Designing an antibody Fv against a bacterial phosphoglycerate mutase protein

The starting design pairs a heavy chain (HC) with a light chain (LC), each numbered sequentially from its first residue. All structures and changes in binding described here come from computation, not experiment.

Target: MFALYITHPQVRIDPTVPVPEWGLSEIGAARAQLAATRDWAGKLGLIVSSAERKAIETAEALATASGAAVEIIEATHENDRSATGFLAPPEFEKAADWFFAHPHESFKGWERAIDAQTRIVSEVEAVLSRHDPRAPIAFVGHGGVGTLLKCHLEGKPIARQGDQPAGGGNLFVFDLAKRVISCDWTPMENWQGWA

Starting design: VH: QVQLQQPGAELVKPGASVKLSCKASGYISPNYVIHWVKQRPGRGLEWIGRIAPAIDLTKYNEKFKSKATLTVDKPSSTAYMQLSSLTSEDSAVYYCARALFSGGRIYLYWGQGTTLTVSS VL: QAVVTQESALTTSPGETVTLTCRSSTGAITGSNNANWVQEKPDHLFTGLIGGTSNRLPGVPARFSGSLIGDKAALTITGAQTEDEAIYFCALRINNLRVFGGGTKLTVL

Here is the predicted structure of the unmutated complex.
């Protein structure tokens, strides 16, 4: 059986509210709903989400297909970037490049990439240790920690080279038993499912 | 308080069809799902199916595929279940229930049920 | 074809702990079965109690708890009260379908 790691799609950016309270944009919601129409979505046995609104909304859309429960695990949150607050896209991209390039150092008070990787790997493995391996499982979360998890599963150093395409709403797939990636980042609404 | 309104009773003749309503009051999330459940005295509960209106996705219990048709009127926030070719076996109380997926809490809100009597 | 089995009736007294069980004909119940517990009181009053095996719904008293015990789902009422006299249904997700048990009539004397 397989596990999926799915990033939330496009969000409605609202500087007047905290980032964790940002929901999906109309485009993001439509992509999540389209993914929920896929045959694989109907087969999910459990969906795990971070506590952020955008991840929960993505997970709930997928849950309409299978009727699977959505389990909230706060510790699967994005790397902690609160030290710098909101960064405009060009500044954010430079910060993210640095974050991945210097995994043992903190970018201006950000959580270190190595610490974020240790956290996401530990949380995912804890869930998998208690999960029924006969049922597919989806982890719905964030691009930063998702790429760190992917590096770990591939046995590669932390690097941004394996980061997802722009826009979010992408998934990768790995085998539950072997922990081997079988599908690299793909828009969730375009994935055809496992054989 | 009350989130799902159903008519209290329906009386119909054998062989007819009936369309049971379930009106959601207040705010409707785009990801809501309505479940339909049948209860006969002494027989417990039977799950008929569910509908996710935002993506026009239905799932039926195989036993009810030829009996029930689930639809939604989005402007009025009203879910419908049509039952066809009615017999005395269809006499029951029919409930709608709204799903809440976080924490797996599927049956948080229930309608009060519609008592369907199929009698000649 | 899946059958969900519950005790037909149980009797308890105020203050006692009682455990209702739910069994699947398809095998051991896991978190993927998303066990839910629903209470029916007179005049067809249905109230959700537990979902996701162990998660209490809003407003449900803390004396209600859900768990997996061996191969079964369980609803435990710790310190039963007279108003807990009701019929209790479990519902399981099996092959993307919902299957209800037959219900347990709990009497509190």
């Amino acid at each position: 059986m397989f596990a999926l790691y799915i990033t939330h799609p496009q969000v409605r950016i609202d500087p007047t509210v905290p980032v964790p309270e940002w929901g999906l944009s109309e485009i993001g919601a439509a992509r999540a709903q389209l993914a929920a129409t896929r045959d694989w979505a109907g087969k999910l046995g459990l969906i795990v989400s971070s506590a952020e609104r955008k991840a929960i909304e993505t997970a709930e859309a997928l849950a309409t297909a299978s009727g699977a429960a959505v389990e909230i695990i706060e510790a699967t949150h994005e790397n902690d970037r609160s030290a710098t607050g909101f960064l405009a896209p060009p500044e954010f991209e430079k910060a993210a490049d640095w974050f991945f390039a210097h995994p043992h150092e903190s970018f201006k008070g950000w959580e270190r990439a190595i610490d974020a990787q240790t956290r996401i790997v530990s949380e995912v493995e804890a869930v998998l240790s208690r999960h029924d391996p006969r049922a597919p499982i989806a982890f719905v979360g964030h691009g930063g920690v998702g790429t760190l998890l992917k590096c770990h599963l591939e046995g590669k150093p932390i690097a941004r080279q394996g980061d997802q395409p722009a826009g979010g709403g992408n998934l990768f797939v790995f085998d539950l038993a072997k922990r081997v990636i079988s599908c690299d980042w793909t828009p969730m609404e375009n994935w055809q499912g496992w054989a | 308080q009350v989130q799902l309104q159903q008519p209290g009773a329906e009386l119909v003749k054998p062989g007819a069809s009936v369309k049971l309503s379930c009106k959601a009051s207040g705010y409707i999330s785009p990801n809501y799902v309505i479940h339909w459940v049948k209860q006969r005295p002494g027989r417990g509960l039977e799950w008929i199916g569910r509908i996710a209106p935002a993506i026009d996705l239905t799932k039926y219990n195989e036993k009810f595929k030829s009996k029930a048709t689930l639809t939604v009127d989005k402007p009025s926030s009203t879910a419908y279940m049509q039952l066809s070719s009615l017999t005395s076996e269809d006499s029951a109380v029919y409930y709608c229930a709204r799903a809440l997926f976080s924490g797996g809490r599927i049956y948080l809100y229930w309608g009060q049920g519609t008592t369907l009597t199929v009698s000649s | 074809q899946a059958v969900v089995t519950q005790e037909s009736a149980l009797t308890t007294s105020p203050g006692e702990t009682v455990t209702l069980t739910c069994r699947s004909s398809t095998g051991a119940i896991t978190g993927s079965n998303n066990a839910n517990w629903v209470q029916e009181k007179p005049d067809h009053l249905f109230t959700g109690l537990i979902g996701g095996t162990s998660n209490r719904l809003p407003g449900v008293p803390a004396r209600f708890s859900g768990s997996l015990i061996g191969d079964k789902a369980a609803l435990t009422i710790t310190g039963a009260q007279t108003e807990d006299e009701a019929i209790y249904f479990c519902a399981l997700r099996i092959n993307n379908l919902r299957v209800f048990g037959g219900g347990t009539k709990l009497t509190v004397l």

HC N31, V33, I55 and L57 rest against target helices at Q33–T37 and E60–A65, while CDR-H3 forms backbone hydrogen bonds with the target strand at V70. CDR-L1 lies against target G45, A69 and D132, and LC R93, N96 and R98 hydrogen-bond to exposed target backbone at G42, L44 and A65–G67. Each variant is made from, and compared with, the baseline: the best design so far.

1. What does HC F101H/S102V do together with LC N96S? Predicted affinity increases. In CDR-H3, H101 lies against target E60 and V70, whereas phenylalanine covered A63, T64 and G67; a polar ring may suit the nearby glutamate. HC V102 only grazes E60. The shorter LC S96 keeps the hydrogen bond to target G42 but drops the one to A65. HC G103 exchanges its backbone partner V70 for E60, which HC G104 also engages. No single edit can be credited, and all three enter the baseline.

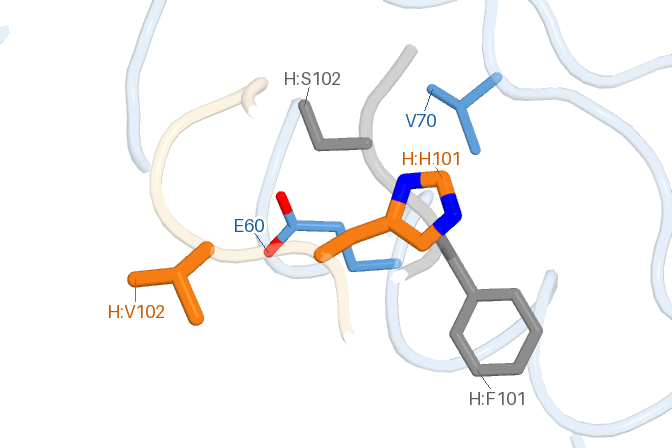
HC F101H/S102V by target E60 and V70, with the old binder laid onto the new pose; old side chains are gray, new ones orange and target residues blue. Throughout, dashed lines are the polar contacts of just the one model drawn; the text goes by what most predictions agree on, which may be fewer bonds.

2. How does HC G103M fare with LC S32G/R93P? The combination is strongly disfavored by the calculation and cannot be placed reliably on the target. In the baseline, LC R93 hydrogen-bonds to the backbone of target L44 and S66, which proline cannot do. LC S32 touches target G45, and HC G103 bonds to E60. Any of the edits could be responsible.

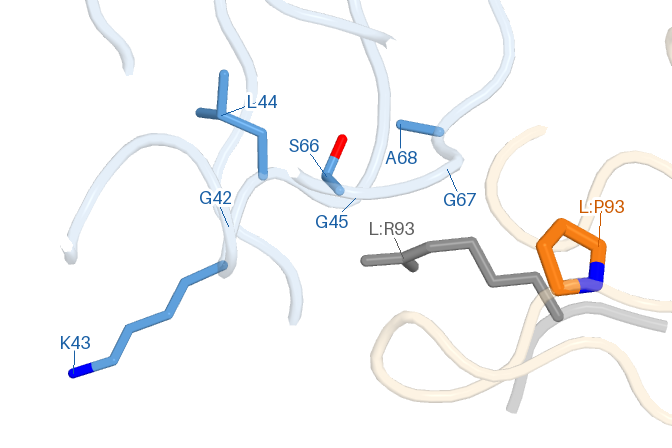
LC R93P near target L44, S66 and G67, laid onto the baseline pose.

3. What follows from LC S32T/N34S/S96G? Predicted affinity is far lower, and the binding position becomes uncertain. The edits alter the contacts of LC S32 with target G45, LC N34 with G67 and A69, and LC S96 with G42. Shortening the last two may remove hydrogen bonds to target backbone, though no dependable structure shows this.

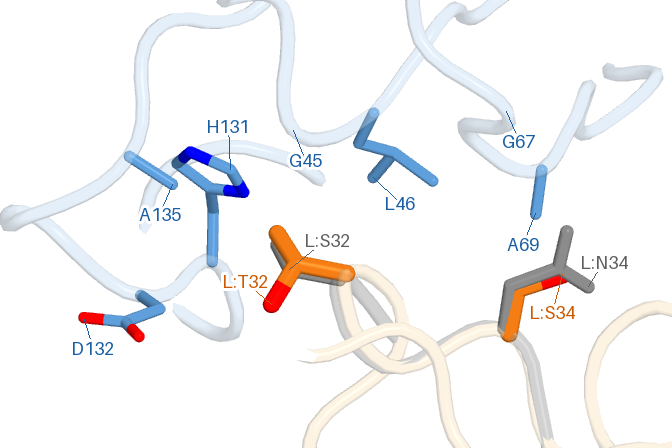
LC S32T/N34S near target G45, G67 and A69, laid onto the baseline pose.

4. What happens with HC N31Y/G104L and LC R93S? This variant is predicted to bind much more weakly, with no trustworthy placement. Bulky side chains replace HC N31, which touches target A61, and HC G104, whose backbone bonds to E60. Serine at LC 93 probably cannot reach the target backbone that arginine holds.

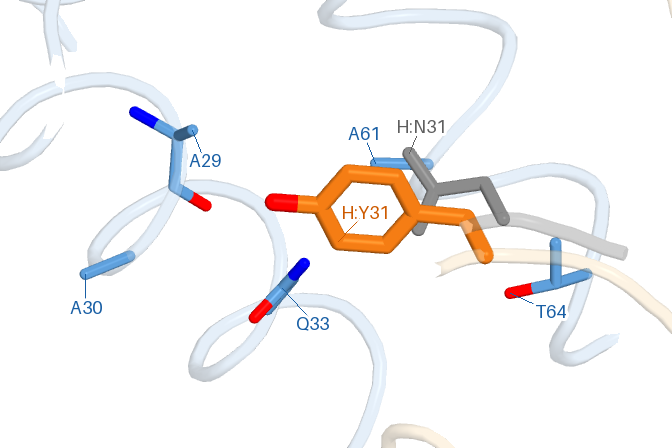
HC N31Y near target Q33, A61 and T64, laid onto the baseline pose.

5. What is the effect of HC G104A with LC N34D/S96R? Predicted affinity decreases sharply. HC A104 touches target I72, and both CDR-H3 backbone bonds to E60 disappear. LC D34 stays against target A69 but loses the bond to G67, plausibly because a carboxylate cannot donate to a backbone carbonyl. LC R96 retains the bond to target G42. New contacts elsewhere do not appear to compensate.

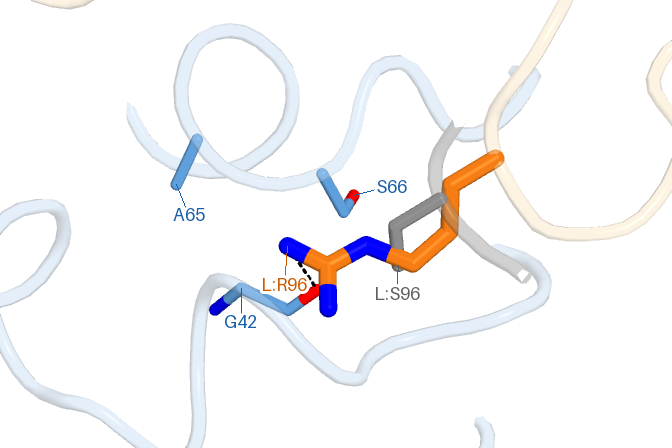
LC S96R near target G42, A65 and S66.

6. Where does HC L57Y/G103S with LC S32R lead? It is computed to be highly unfavorable. HC Y57 adds a hydrogen bond to the backbone of target A65, and LC R32 forms a salt bridge with D132. However, R32 also comes close to the positive target R134, which may offset that attraction. HC S103 loses the bond to E60 and only brushes I56 and I72.

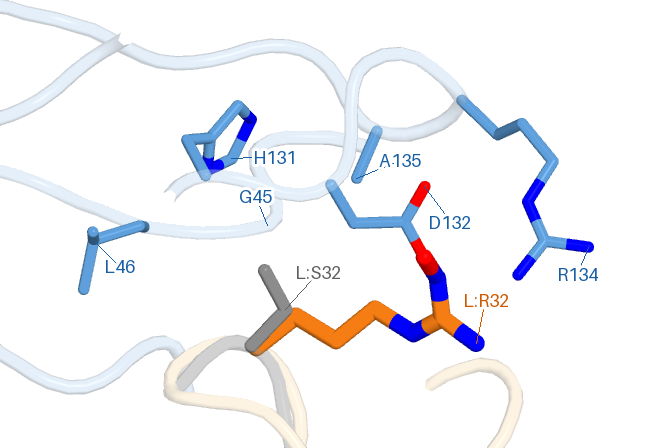
LC S32R near target G45, D132 and R134.

7. How does the design respond to HC G104S with LC G31D/R93I? Predicted affinity is much lower. LC I93 has no side-chain donor, and the bonds to target L44 and S66 vanish. LC D31 makes no lasting contact, while LC S32 and S96 let go of target G45 and G42. HC S104 trades E60 for a backbone bond with V70 and contact with E71. The loosened light chain is a likely cause.

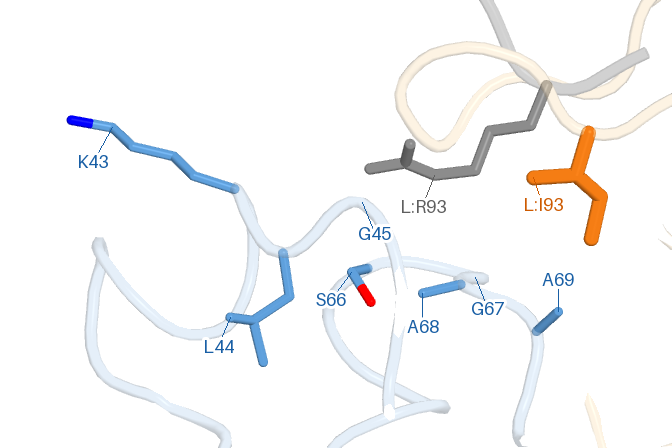
LC R93I near target L44, S66, G67 and A69.

8. What comes of HC I55T with LC S32T/N55L? The calculation strongly disfavors it and settles on no reliable arrangement. HC I55 in the baseline nestles among target Q33, A36, T37, T64 and A65, a largely nonpolar patch that a smaller, polar threonine may fill poorly. The LC edits sit beside target G45 and, marginally, V70, and their share is unknown.

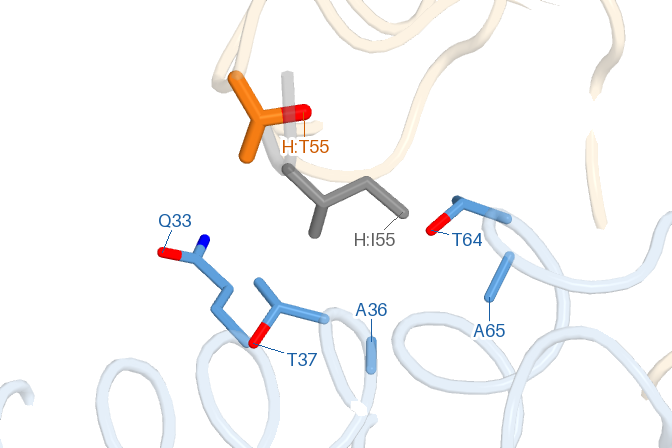
HC I55T near target Q33, A36, T37, T64 and A65, laid onto the baseline pose.

9. What does LC S32V/N95D do? The pair is predicted to bind more tightly, and both edits join the baseline. Serine touched only target G45, whereas valine also reaches D132 and A135, and LC T30 gains a hydrogen bond to D132. Position 95 stays clear of the target, so the compact, nonpolar valine is the likelier contributor, though it is not tested alone. The HC G103 and G104 bonds to E60 are lost, suggesting that they are dispensable.

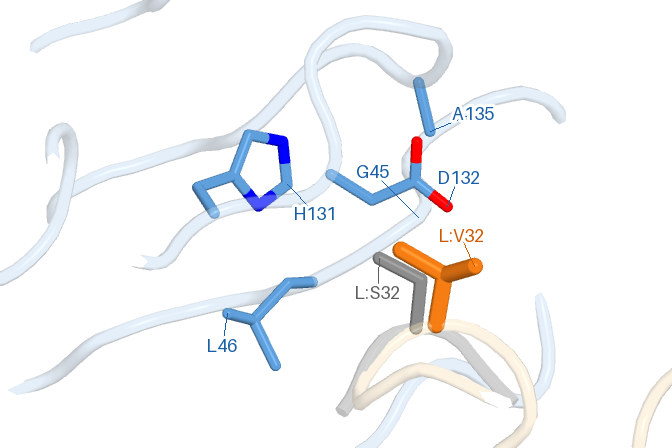
LC S32V near target G45, D132 and A135.

10. How does LC G31S/N34G compare? Predicted affinity decreases. Glycine at 34 gives up both the hydrogen bond to target G67 and the contact with A69, while LC S31 merely skims L46 and E71. LC T30 also loses its bond to target D132, and V32 its contact there, so N34 may help position CDR-L1.

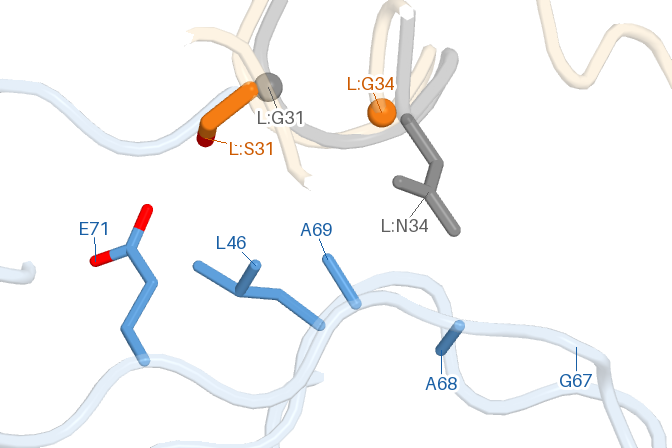
LC G31S/N34G near target L46, G67, A69 and E71.

11. What about HC V33I/I55L? These conservative edits are computed to be unfavorable. HC I33 touches target T64 as valine did, but L55 no longer reaches T37. HC N31 also loses target A61, and HC H101 loses V70. Side-chain shape, as well as hydrophobicity, seems to matter against these helices.

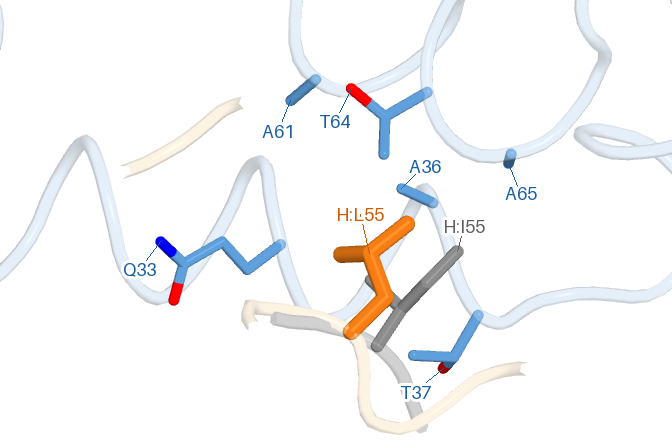
HC I55L near target Q33, A36, T37, T64 and A65.

12. What results from HC A99G/Y107F with LC G31T? Predicted affinity is higher, and all three edits are carried forward. Neither HC position makes steady target contact before or after, and LC T31 only grazes target L46, so direct contacts do not explain the gain. HC N31 acquires a hydrogen bond to target Q33, and HC H101 settles against A63 and T64, perhaps through a shift in the loops.

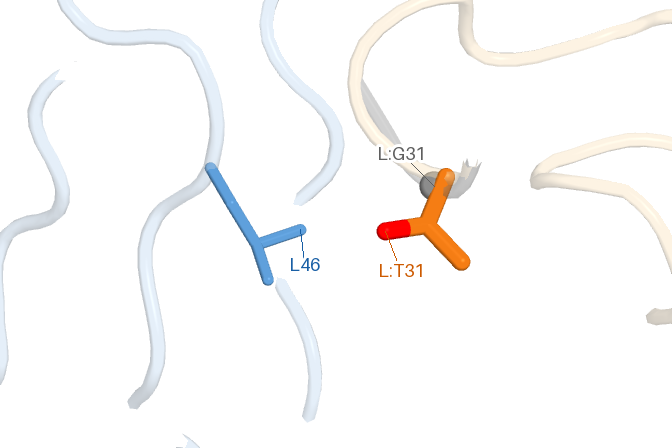
LC G31T near target L46.

13. How does HC A52L behave with LC T30N? The variant is predicted to bind more weakly. Alanine only brushed target T64, while leucine presses against both A61 and T64. HC R50 and I55 gain hydrogen bonds, but HC N31 loses its hold on target Q33, E60 and A61, possibly displaced by the leucine. LC N30 keeps the bond to target D132 without threonine's close packing.

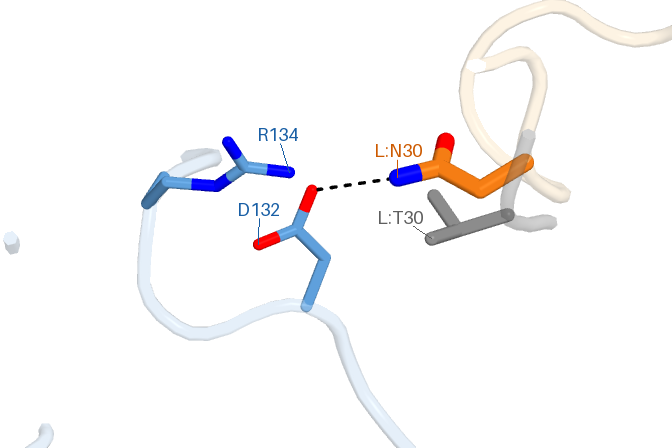
LC T30N near target D132 and R134.

14. What does HC H101F/V102D do? Predicted affinity decreases greatly. F101 touches target E60, A63 and V70 but lacks the T64 contact and V70 backbone bond that H101 makes in the baseline. V102 lay against target V70 and I72, whereas D102 hardly meets V70. A negative charge probably suits this nonpolar strand poorly, especially near E60. HC N31 also loses its bond to Q33.

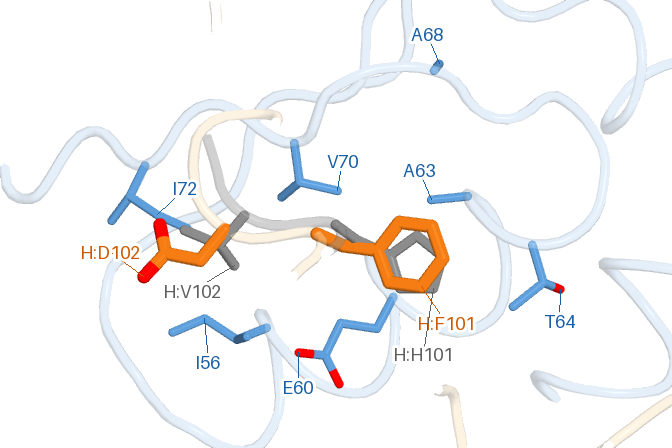
HC H101F/V102D near target E60, A63, T64, V70 and I72.

The best design overall is variant 12, carrying HC A99G/F101H/S102V/Y107F and LC G31T/S32V/N95D/N96S. It is predicted to bind far more tightly than the starting design, and its interface is modelled with confidence.

Final design: VH: QVQLQQPGAELVKPGASVKLSCKASGYISPNYVIHWVKQRPGRGLEWIGRIAPAIDLTKYNEKFKSKATLTVDKPSSTAYMQLSSLTSEDSAVYYCARGLHVGGRIFLYWGQGTTLTVSS VL: QAVVTQESALTTSPGETVTLTCRSSTGAITTVNNANWVQEKPDHLFTGLIGGTSNRLPGVPARFSGSLIGDKAALTITGAQTEDEAIYFCALRIDSLRVFGGGTKLTVL

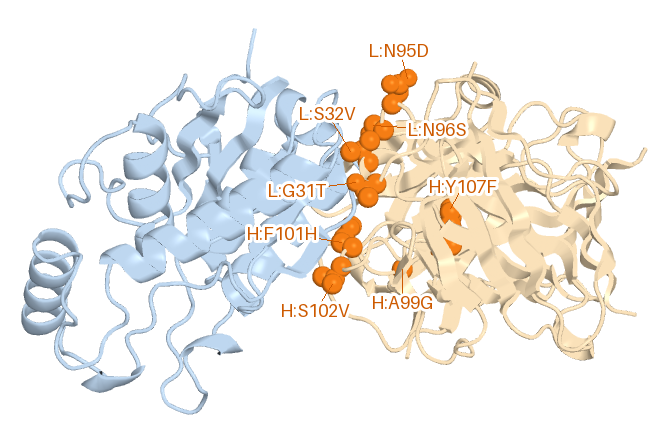
The whole final complex, with the target pale blue, the binder pale orange and side chains that differ from the start as orange spheres.

What does this target want from a binder? The predictions favor compact, branched nonpolar side chains: HC I55 between the helices, HC V33 on target T64, HC V102 on V70 and I72, and LC V32 beside G45 and A135. They favor histidine at HC 101 and glycine at HC 103, both pairing with the V70 backbone, and glycine at HC 104. Exposed target backbone at L44 and A65–G67 is served by hydrogen-bond donors, namely HC R50 and LC R93, S96 and R98. At the edges, the favored designs keep HC N31 by target Q33, LC N34 by A69 and LC T30 by D132.

The calculations argue against replacing LC R93, LC N34, HC I55 or those two glycines, and against bulk at HC 52, arginine at LC 32 or aspartate at HC 102. Every variant combines several edits, so these are patterns across variants rather than isolated effects.